The target is a Barstar family protein from Streptomyces.

Target sequence: MPWVHVVPEQGALPVDLLLTGRTYVARLDGRQMCDTDAVFQQFYDGLRLPDYFGWNWNALHDCLGDLAWLPADQYVLIVEAADAALPDDPATRRQLFRTLLRAGRRWSSVKRPEGIDLSRLLVVMSCDAASVADVREQVRSCWEETVSSADSSAVSSPVSSAVSSTASP

Starting nanobody, numbered sequentially along the chain: QVKLQESGGGLVQPGESLTLSCAVSVRLIRFDSLGWYRQAPGKQREMVASIERSGKINYLDSVKGRFTVSRDNTKNTVKLQMNSLKPEDTAIYYCNAIETRGQTIDIYWGQGTQVTVSS

All structures and changes in binding described here are computed predictions, not measurements.

The first round changes Asp106 in the binder's CDR3 loop, which forms a salt bridge with target Arg22. With Asp106Phe, predicted binding drops sharply against the starting design, which serves as the reference. The ring lies against Arg22, while the binder's framework residues Tyr37 and Arg45 lose touch with target Leu18. A purely hydrocarbon ring apparently cannot repay the loss of a polar partner for the arginine.

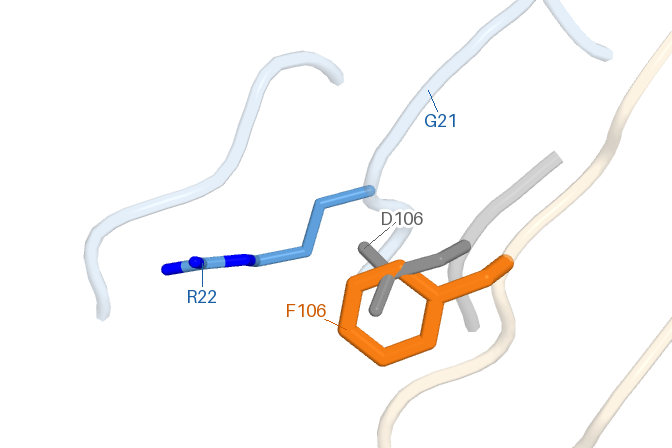
Asp106Phe beside target Gly21 and Arg22, with the old side chain gray, the new one orange and the target's residues blue. These views use one predicted model apiece and draw its polar contacts as dashes; the description keeps to bonds found in a majority of the models.

Ile107Met alters a CDR3 residue that rests on target Leu19 and Thr20 and shares a backbone hydrogen bond with Gly21. Modelled binding is essentially preserved, and the reference stays. Methionine keeps the backbone bond and the Leu19 contact, trading Thr20 for target Val15, so this greasy patch seems to accept another hydrophobic shape.

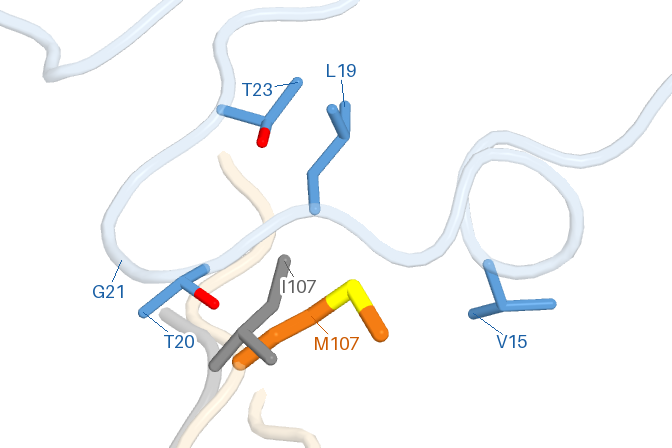
Ile107Met among target Val15, Leu19, Thr20, Gly21 and Thr23.

Ile107Gln puts an amide in place of the same isoleucine, over target Leu19 and Thr20. This binder is expected to bind less strongly than the reference. Glutamine keeps the Gly21 bond and adds one to the backbone of target Leu18, but the isoleucine's packing goes, as does the hydrogen bond from binder Trp109 to the Leu19 backbone. The new polar contact is probably worth less than what it displaces.

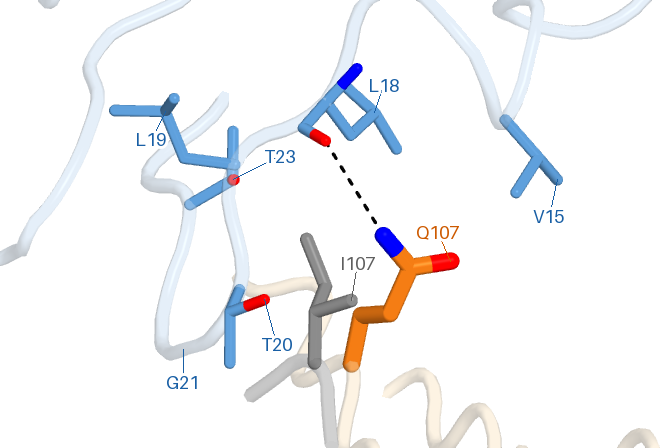
Ile107Gln with target Val15, Leu18, Leu19, Thr20 and Gly21.

Binder Ile105, also in CDR3, leans on target Val25 and pairs its backbone with Thr23. With Ile105Thr, predicted binding holds about steady, and the change is not kept. The binder shifts so that threonine both touches Val25 and pairs with its backbone, while framework Gln44 gains a hydrogen bond to target Asp16. Threonine is β-branched like isoleucine, which may help it sustain strand-like pairing.

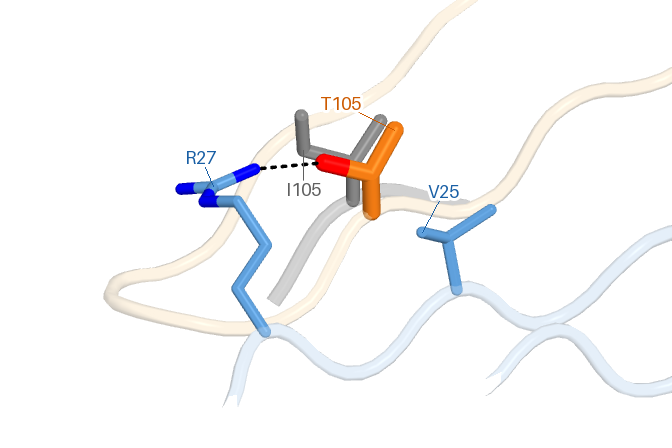
Ile105Thr near target Val25 and Arg27, with the old binder superposed on the new pose.

Asp106Glu lengthens the binder's salt-bridge partner for target Arg22 by one methylene. Computed binding is severely impaired. Glutamate still touches Arg22 but no longer forms the bridge, which suggests that a negative charge helps here only when it is precisely placed.

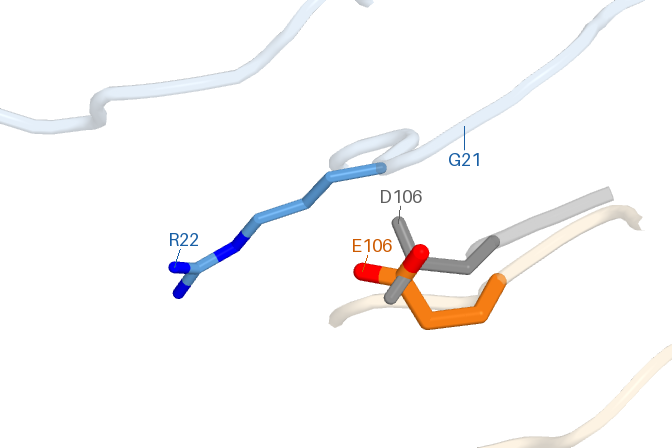
Asp106Glu beside target Gly21 and Arg22.

Ile105Asn swaps the binder's hydrophobic contact with target Val25 for a small amide. The variant is expected to bind far less strongly, and the model cannot place it reliably on the target. Asparagine is both polar and a poor strand former, and either property could undermine this stretch.

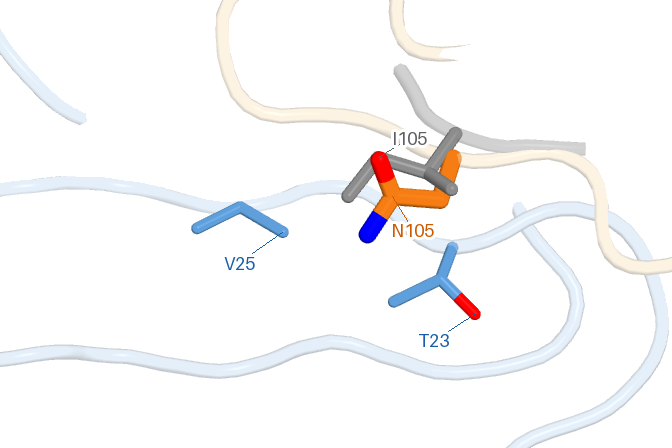
Ile105Asn superposed on the reference pose, near target Thr23 and Val25.

Asp106Arg reverses the charge of the binder residue that pairs with target Arg22. Binding falls steeply in the model. No dependable arrangement of the complex emerges, so there are no new contacts to read, but repulsion between the two arginines is a plausible cause.

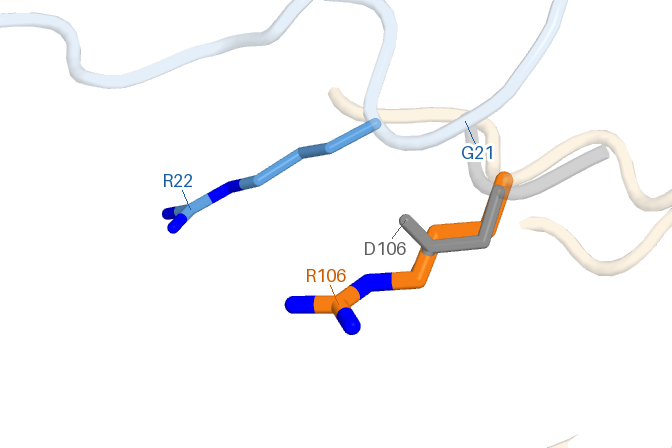
Asp106Arg with target Gly21 and Arg22.

Ile105Arg brings a long, charged side chain to where the binder's isoleucine meets target Val25. Predicted binding is badly impaired, and the binder's position becomes uncertain. A guanidinium group is costly to strip of water, and the valine presumably offers it little in return.

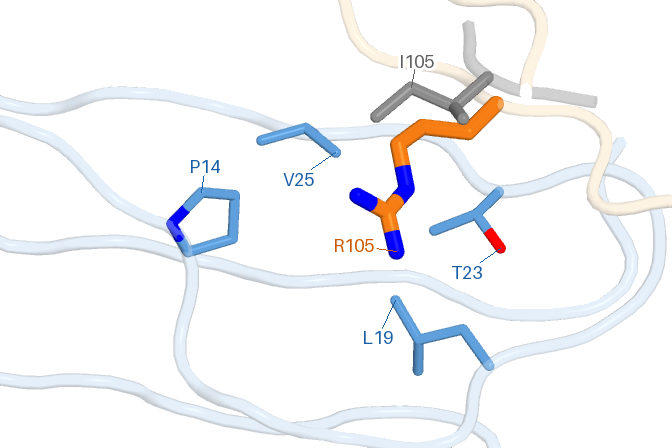
Ile105Arg overlaid on the reference pose, with target Pro14, Leu19, Thr23 and Val25.

Asp106Lys replaces the binder's carboxylate at target Arg22 with a flexible amine. So changed, the binder is expected to bind much more weakly. The docking is unresolved, but as with arginine, the likely trouble is a like charge where an attraction used to be.

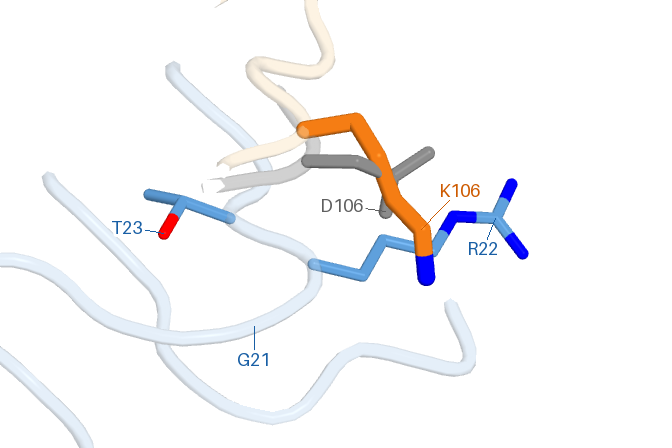
Asp106Lys beside target Gly21, Arg22 and Thr23.

Ile105Pro alters the binder residue that touches target Val25 and pairs main chain to main chain with Thr23. Predicted binding drops heavily, with no trustworthy placement. Proline has no amide hydrogen and restricts the backbone, so it probably disrupts that pairing.

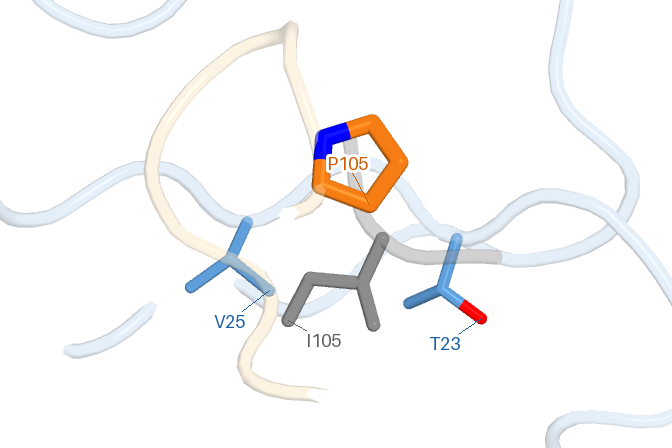
Ile105Pro near target Thr23 and Val25.

Asp106Pro puts proline one position along, in place of the binder's bridge to target Arg22. Modelled binding is greatly impaired, and the geometry of the complex is again in doubt. Besides removing the charge, proline may distort the chain between binder residues 105 and 107, both of which bond to the target's backbone.

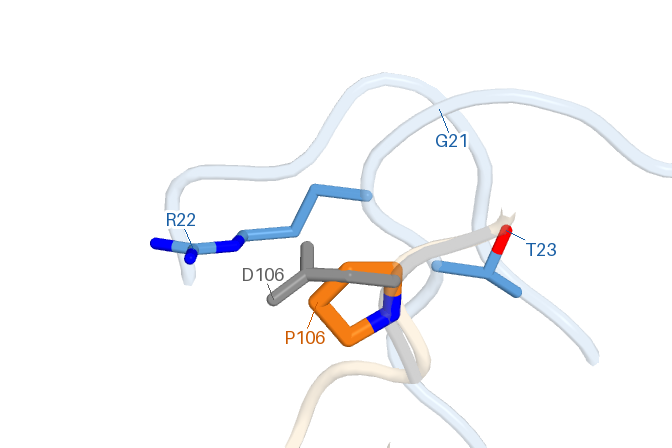
Asp106Pro superposed on the reference pose, with target Gly21, Arg22 and Thr23.

Ile107Glu introduces an acid where the binder covers target Leu19 and Thr20. This variant is predicted to bind far less strongly. Its contacts cannot be assigned with confidence, but it fares worse than the similarly shaped glutamine, which points to an added cost for burying charge.

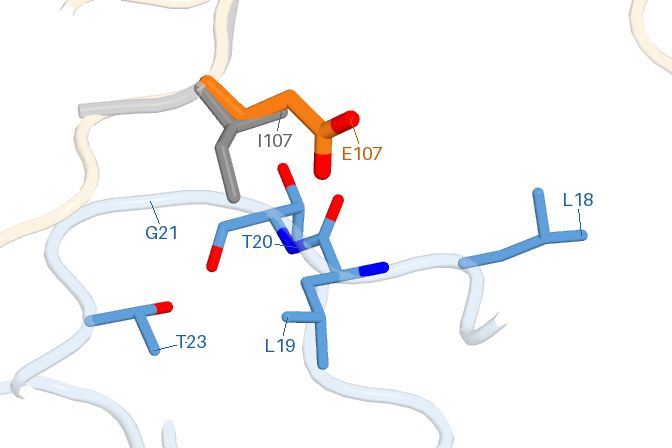
Ile107Glu overlaid on the reference pose, among target Leu18, Leu19, Thr20 and Gly21.

Ile105His gives the binder an imidazole at its contact with target Thr23 and Val25. Binding drops, according to the model. The binder shifts, and histidine pairs with the Val25 backbone, touches Val25 and target Arg27, and hydrogen-bonds to the latter. These gains seem not to cover the losses: binder Gln103 gives up its hydrogen bond to target Tyr24, and the framework leaves Leu18. Threonine tolerates the same losses, however, so the missing β-branch may also matter.

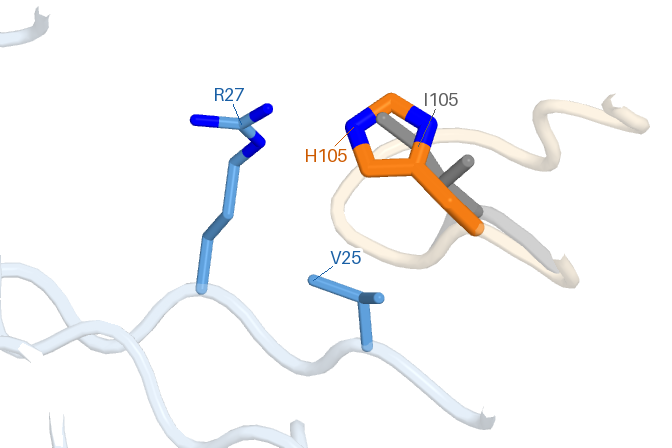
Ile105His near target Val25 and Arg27, with the old binder superposed on the new pose.

Ile107Asp replaces the binder's packing against target Leu19 and Thr20 with a short carboxylate. Computed binding is strongly impaired, and the model settles on no clear binding mode. As with glutamate, a charge probably sits poorly against this largely nonpolar patch.

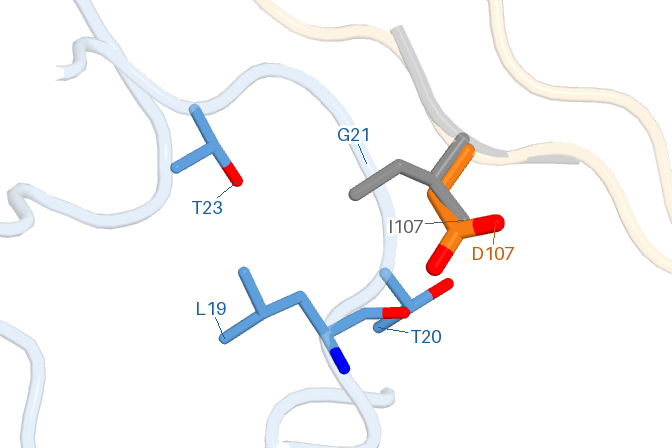
Ile107Asp overlaid on the reference pose, with target Leu19, Thr20, Gly21 and Thr23.

Ser54Asp lies in the binder's CDR2, where the serine makes no consistent contact with the target. The variant is expected to bind about as strongly as the reference and is not carried forward. Aspartate finds no lasting partner either, which presumably explains the indifference.

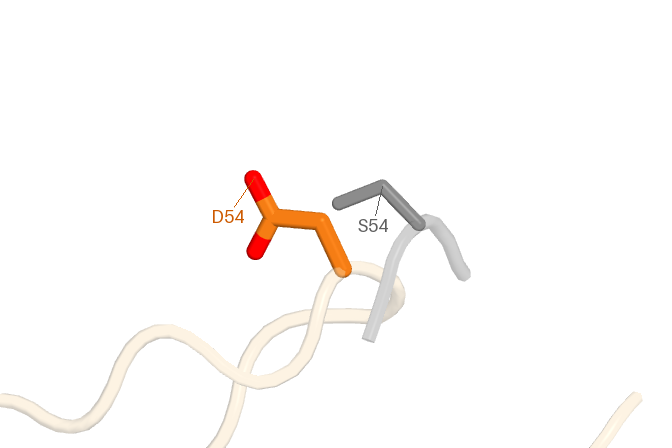
Ser54Asp, with no target residue near enough to be drawn.

Asp106Gly removes the binder side chain that bridges to target Arg22. Predicted binding falls a long way, leaving the complex poorly defined. Glycine offers the arginine no side chain to meet, and its flexibility may loosen the backbone pairing on either side.

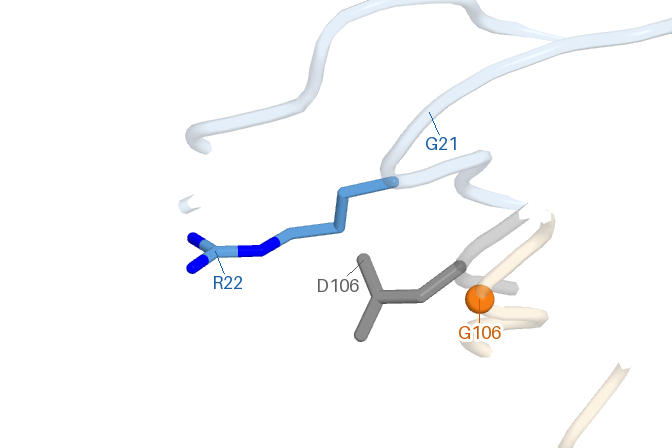
Asp106Gly beside target Gly21 and Arg22.

Asp106Tyr exchanges the same salt bridge to target Arg22 for a phenol ring. Modelled binding is improved, and this variant becomes the reference. Tyrosine lies against Arg22, binder Tyr37 and Ile98 now reach target Val15, and binder Ile105 meets target Leu13. The framework contacts with Leu18 go, as does that of binder Ile107 with target Thr20. An aromatic face can suit an arginine, yet phenylalanine touches the same residue and does very poorly. That implicates the hydroxyl, although the contacts in this model do not explain so large a gap.

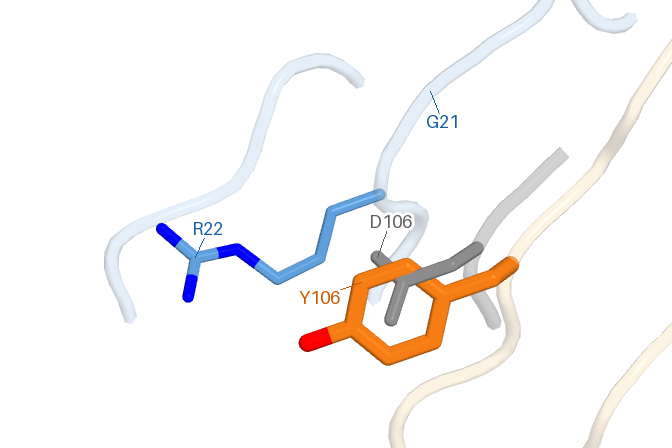
Asp106Tyr beside target Gly21 and Arg22.

Thr104Ile, made with Tyr106 in place, alters another binder CDR3 residue that rests against target Arg22. This binder is predicted to bind more strongly than the reference and takes its place. Isoleucine keeps the Arg22 contact and extends to target Tyr24. Binder Tyr106 now hydrogen-bonds to Arg22, and binder Gln103 gains a hydrogen bond to the backbone of target Val25. The larger nonpolar side chain, still β-branched, probably fills the space between Arg22 and Tyr24 better and steadies its neighbors.

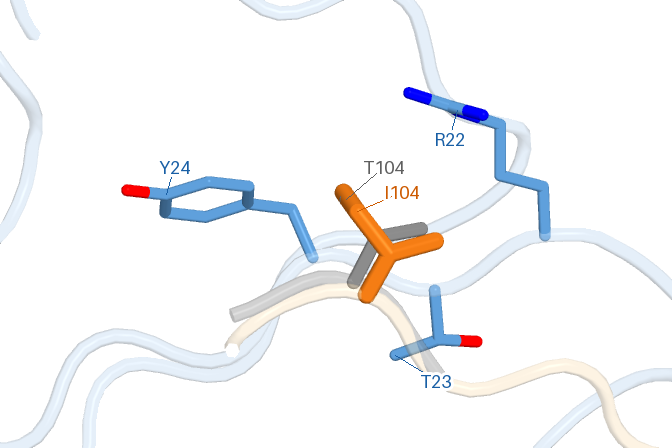
Thr104Ile with target Arg22, Thr23 and Tyr24.

The best design overall carries Asp106Tyr and Thr104Ile. Its interface is modelled with confidence, and its predicted binding is far better than that of the starting nanobody.

Final sequence: QVKLQESGGGLVQPGESLTLSCAVSVRLIRFDSLGWYRQAPGKQREMVASIERSGKINYLDSVKGRFTVSRDNTKNTVKLQMNSLKPEDTAIYYCNAIETRGQIIYIYWGQGTQVTVSS

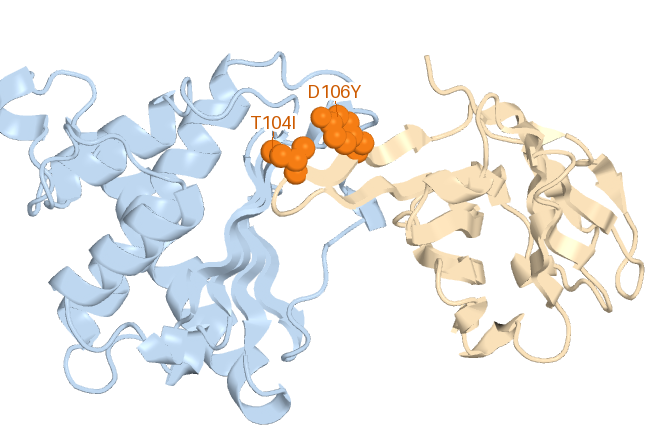
The whole final complex, with the target pale blue, the binder pale orange and the side chains changed by Thr104Ile and Asp106Tyr as orange spheres.

The predictions favor a binder whose CDR3 runs alongside the target's strand, with Gln103, Ile105 and Ile107 bonding through their backbones to target Val25, Thr23 and Gly21. At one end, binder Gln103 adds hydrogen bonds to target Tyr24, Arg48 and the Gly46 backbone. At the other, binder Tyr37, Ile98 and Trp109 gather around target Val15, and the tryptophan also covers Leu19 and Thr20. These flanking residues are never varied, so their roles rest on the modelled contacts alone.

On the side facing target Arg22 and Tyr24, the predictions prefer isoleucine to threonine at binder position 104 and tyrosine at 106. Aspartate is the only workable alternative seen at 106, where even the close relatives phenylalanine and glutamate do badly. On the other side, position 105 does best with a β-branched residue, isoleucine or threonine, and position 107 with a hydrophobic one, isoleucine or methionine. The changes to avoid, by these predictions, are positive charge at 105 or 106, asparagine or histidine at 105, glutamine or an acid at 107, and anything likely to unsettle the paired backbone, such as proline at 105 or 106 or glycine at 106.